Q: The target is a DUF2513 domain-containing protein from Acidobacteriota: MDAYHKVLVKIYEITGGKDNVDVDFADLLKKEGFFPSIEDIKSYLSSESWIAETSRVNIVRITHWGVAEAKRSLSNAPDPKTAIEKETRTLVNAAKDLALMAEELSGAPAKDKVKAIEAKLAAIGELVEKVKANL

The starting design is a 63-residue minibinder: NSLSYSDAKTMEERLEVFYENIKEGAKFAIEVILKSDDEEKRERVGEQLEEFIEENLKKLLAN

How does it sit?

A: Its two helices lie against a largely helical target surface. All structures and outcomes here come from computation, not experiment. The first helix runs from Met11, against target Leu135, to Ile33 and Leu34, against target Pro109 and Val114. The second returns along target Ala102, Ala99, Ala95 and Val92. Residues numbered above 63 are always the target's, and each variant is compared with its parent, the best design so far.

Q: What do tryptophan in place of Glu50 and proline in place of Leu57 do to affinity?

A: They lower predicted affinity. Trp50 still meets Ala99, but Pro57 loses leucine's contacts with Ala95 and Lys96. Proline may also distort the second helix.

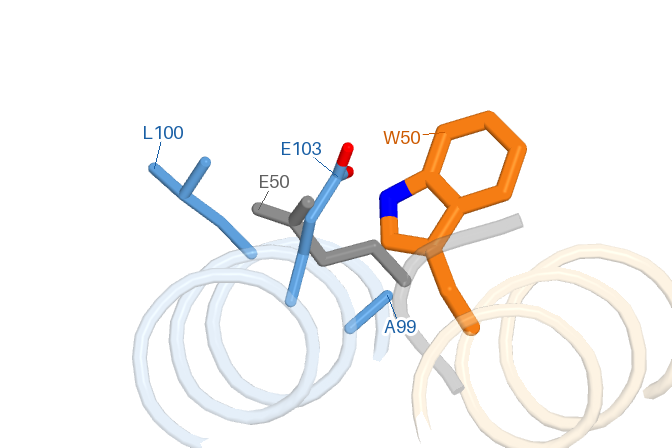
Tryptophan in place of Glu50 near target Ala99 and Glu103, with the old side chain gray, the new orange and target residues blue. Here and below, any dashes link polar atoms that lie close in one sampled model; the text counts only contacts that most of the models share.

Q: Would binding be better or worse with lysines in place of Glu16 and Glu43?

A: Worse, in the model. Position 43 still grazes Ser106, while position 16 loses its salt bridge to Lys132, the likelier cost.

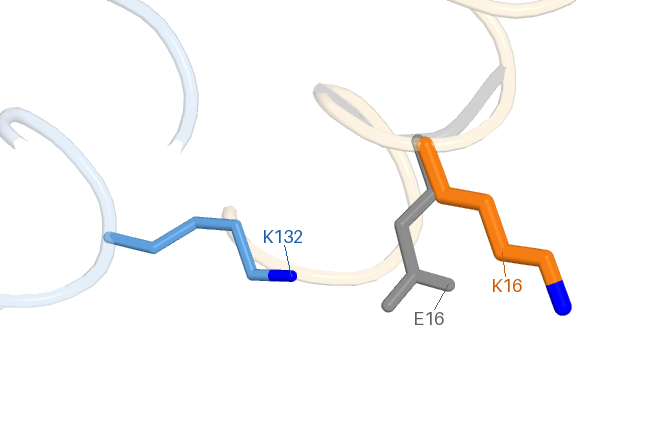
Lysine in place of Glu16, with target Lys132.

Q: With methionine in place of Arg42 and glutamate in place of Leu60, is binding tighter or looser?

A: Much looser, by prediction. Met42 stays against Pro109, but Glu60 gives up a faint contact with Leu91. The binder shifts, moving Ile33 from Ser106 and Pro109 toward Val114. Either substitution could be responsible.

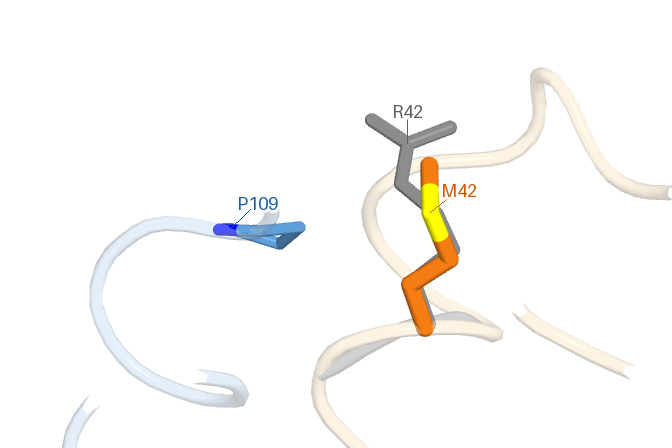
Methionine in place of Arg42 near target Pro109, with the parent overlaid on the new pose.

Q: Are glutamine in place of Leu15 and serine in place of Gly46 favorable?

A: No, they are predicted to be strongly unfavorable, leaving no reliable binding arrangement. Glutamine probably suits Leu15's spot against Val131 and Lys132 poorly, and serine may crowd Ala102 and Ser106.

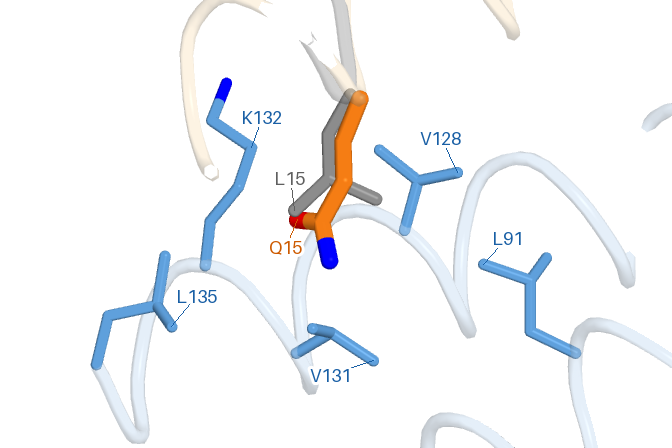
Glutamine in place of Leu15, overlaid on the parent's pose near target Val131 and Lys132.

Q: Is the binder improved by alanine in place of Ile30 and lysine in place of Leu49?

A: No, modelled binding worsens greatly, and the binder's placement becomes uncertain. Ile30 covers Val114 and Ile117 in the parent, and Leu49 covers Ala102. Shrinking one and charging the other plausibly undoes that hydrophobic packing.

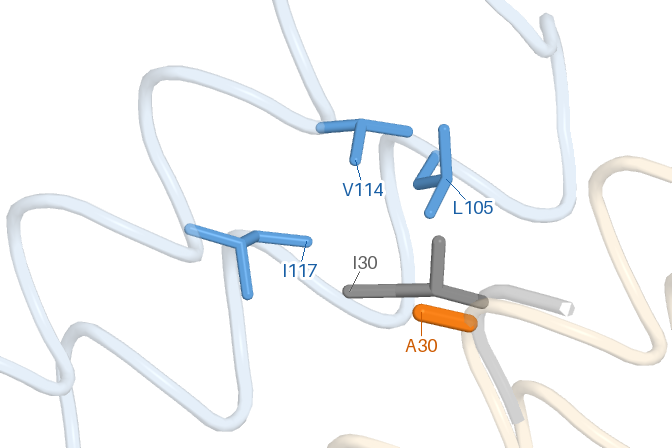
Alanine in place of Ile30, with target Val114 and Ile117.

Q: Do aspartates in place of Glu43 and Glu50 affect binding at all?

A: Yes, they weaken predicted binding. Asp43 only brushes Ser106 and Gly107, and Asp50 keeps a negative charge beside Glu103. The contacts change little, so aspartate's poorer fit in helices may matter.

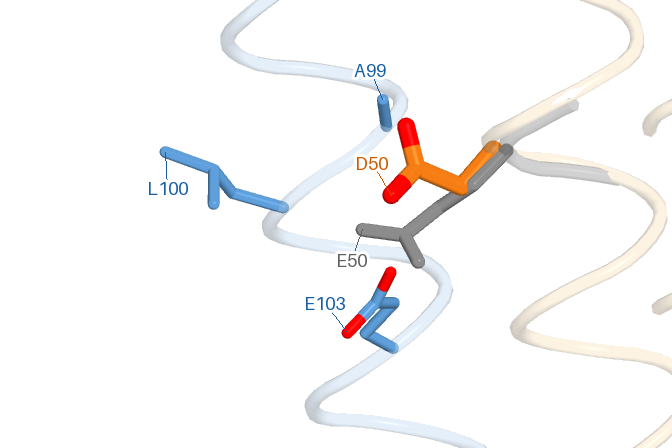
Aspartate in place of Glu50, with target Ala99 and Glu103.

Q: What comes of glutamate in place of Tyr19 and methionine in place of Glu50?

A: Computed affinity falls sharply. Tyrosine's hydrogen bond to the Leu121 backbone goes, along with its packing against Ile124 and Gly125, and Glu19 sits near the like-charged Glu129. Met50 rests on Ala99 and Glu103. Neither substitution's share is isolated.

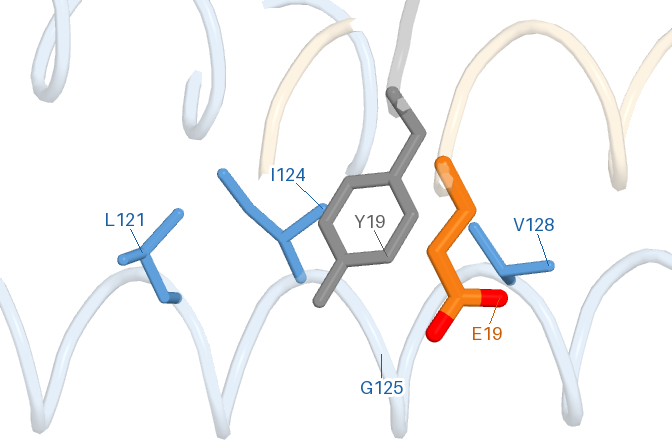
Glutamate in place of Tyr19, with target Leu121, Ile124, Gly125 and Val128.

Q: Would it bind better or worse with tryptophan in place of Glu12 and glutamate in place of Ile33?

A: Far worse, the model suggests, with no dependable placement. Glu33 would bring charge to isoleucine's largely nonpolar seat on Leu105, Ser106 and Pro109, while Trp12 removes an acid beside Lys132. Both could hurt.

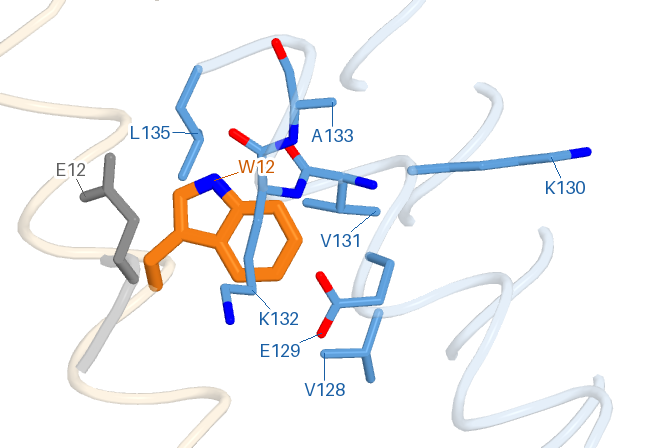
Tryptophan in place of Glu12, overlaid on the parent's pose near target Lys132.

Q: Do lysine in place of Glu43 and arginine in place of Glu50 tighten or loosen binding?

A: They tighten predicted binding, and this variant becomes the parent. Arg50 keeps the Ala99 contact and turns a likely repulsion from Glu103 into a salt bridge. That seems the main gain, since Lys43 only skims Ser106, though neither is tested alone. Elsewhere, Tyr19 loses contact with Val128.

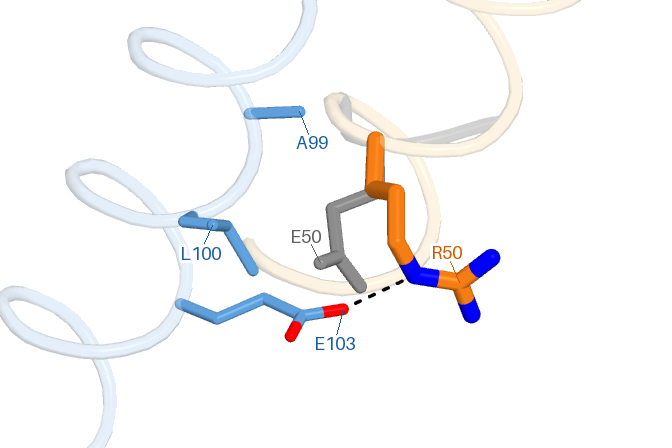
Arginine in place of Glu50, with target Ala99 and Glu103.

Q: Are arginine in place of Tyr19 and lysine in place of Leu34 favorable?

A: No, unfavorable by prediction. Arg19 bonds to the backbone of Gly125 instead of Leu121 and pairs with Glu129, but approaches the positive Lys132. Lys34 loses most of leucine's contact with Val114. These costs may outweigh the new salt bridge.

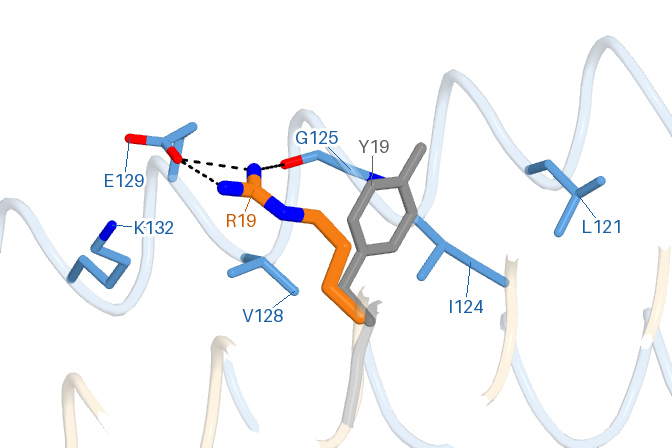
Arginine in place of Tyr19, with target Gly125, Glu129 and Lys132.

Q: Do lysine in place of Met11 and aspartate in place of Tyr19 improve the binder?

A: Apparently not; predicted binding is about the same, so the parent stays. Lys11 keeps the Leu135 contact, while Asp19 trades tyrosine's hydrogen bond and packing for contact with Val128. The contacts don't explain why this is tolerated.

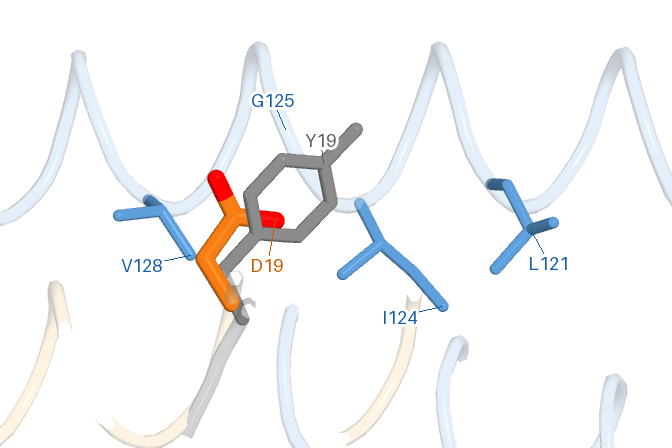
Aspartate in place of Tyr19, with target Leu121, Ile124, Gly125 and Val128.

Q: Do tyrosine in place of Phe18 and arginine in place of Leu61 change anything?

A: Yes, they greatly weaken modelled binding. Tyr18 still lies against Leu91, and Arg61, like the leucine, hardly reaches Val92. Polar groups may be costly near these hydrophobic residues, but the contacts reveal little.

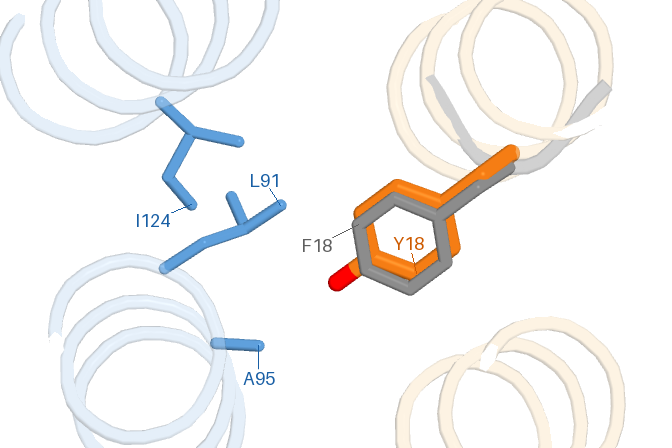
Tyrosine in place of Phe18, with target Leu91, Ala95 and Ile124.

Q: How do asparagine in place of Lys43 and methionine in place of Ile53 affect affinity?

A: Predicted affinity drops steeply. Position 43 remains peripheral. Met53 keeps Leu98 and Ala99 but loses Ala95, so branched isoleucine may fit better, even though new contacts appear elsewhere.

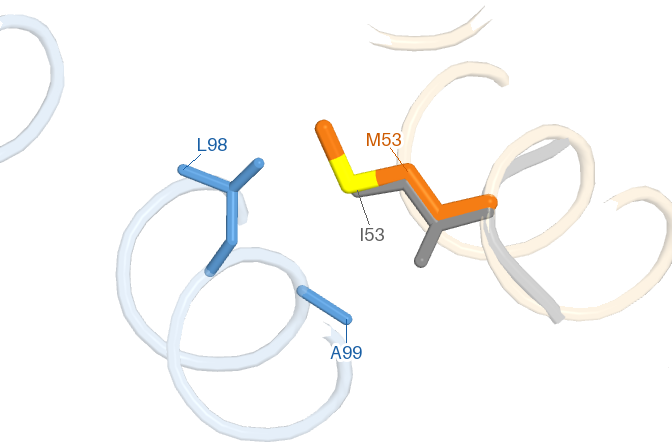
Methionine in place of Ile53 near target Leu98 and Ala99, with the parent overlaid on the new pose.

Q: Is binding better or worse with threonine in place of Glu12 and tyrosine in place of Phe18?

A: Much worse, as computed. Thr12 still meets Lys132, but Tyr18 only grazes Leu91, and Leu57 loses Ala95. Both Tyr18 variants fare badly, suggesting the hydroxyl is unwelcome, though each carries another substitution.

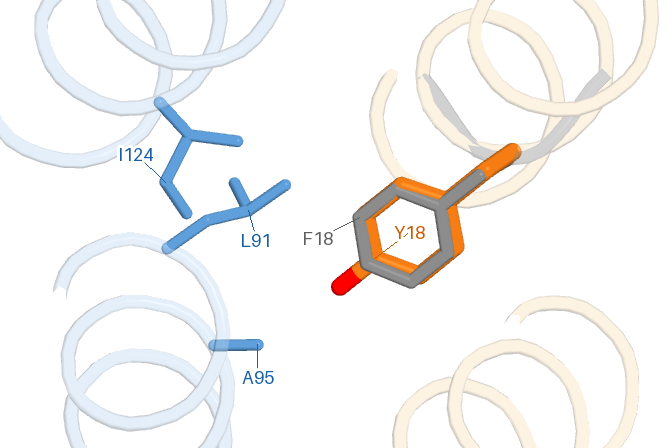
Tyrosine in place of Phe18, with target Leu91, Ala95 and Ile124.

Q: With threonine in place of Tyr19 and methionine in place of Arg50, is the hold tighter or looser?

A: Far looser, in the prediction. Thr19 has only a faint contact with Val128, and Phe18 comes off Leu91. Met50 still touches Ala99 and Glu103 but cannot form the salt bridge, probably part of the cost.

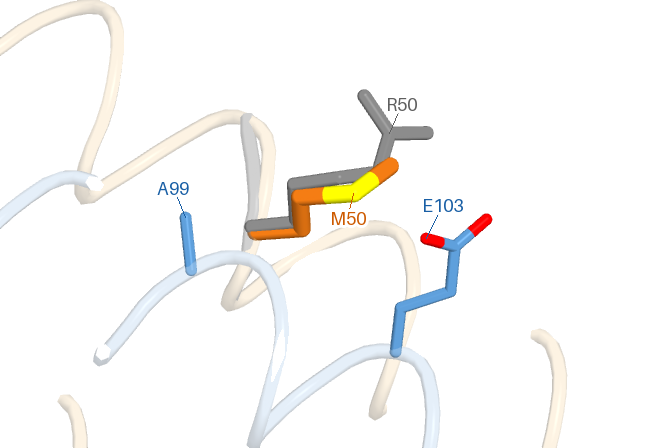
Methionine in place of Arg50 near target Ala99 and Glu103, with the parent overlaid on the new pose.

Q: Are aspartate in place of Glu16 and methionine in place of Leu34 favorable?

A: Yes, they are predicted to be favorable, and both are kept. Asp16 preserves the Lys132 salt bridge, although it lies near the negative Glu129. Met34 retains Val114 and also reaches loop residues Pro109 and Ala110, which may explain the gain.

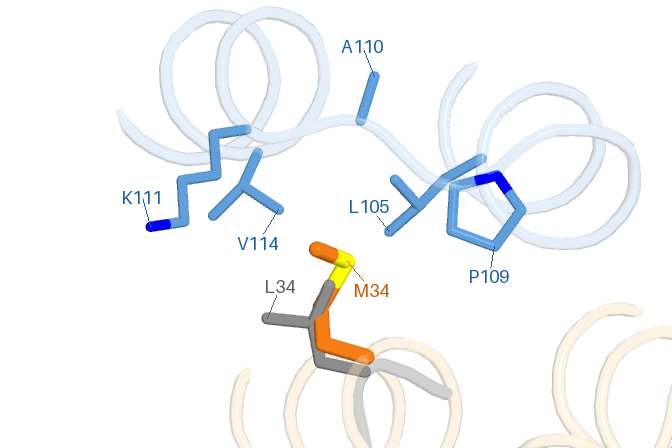
Methionine in place of Leu34, with target Pro109, Ala110 and Val114.

Q: Which design is best overall?

A: The one carrying Asp16, Met34, Lys43 and Arg50: NSLSYSDAKTMEERLDVFYENIKEGAKFAIEVIMKSDDEEKRKRVGEQLREFIEENLKKLLAN

It is predicted to bind far better than the starting design, with a confidently modelled interface.

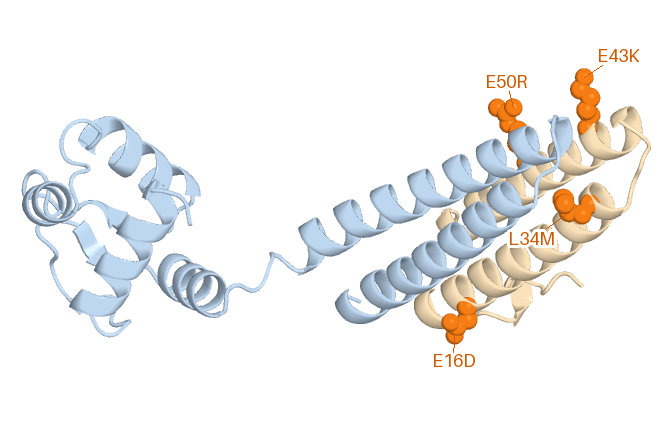
The final complex, with the target pale blue, the binder pale orange and side chains that differ from the start as orange spheres.

Q: What does this target want from a binder?

A: The predictions favor hydrophobic side chains along both helices: Leu15 against Val131, Phe18 against Leu91, Ile30 against Val114 and Ile117, Ile33 and Met34 around Pro109, and Ile53 and Leu57 around Ala95. They also favor complementary charges, with an acid at position 16 for Lys132 and arginine at 50 for Glu103. Tyr19 supplies a backbone hydrogen bond, though one variant manages without it.

Because the substitutions come in pairs, individual lessons are inferences. Still, the predictions argue against polar or charged groups at the hydrophobic positions, shrinking Ile30, reshaping Ile53, putting proline in a helix and giving up either salt bridge.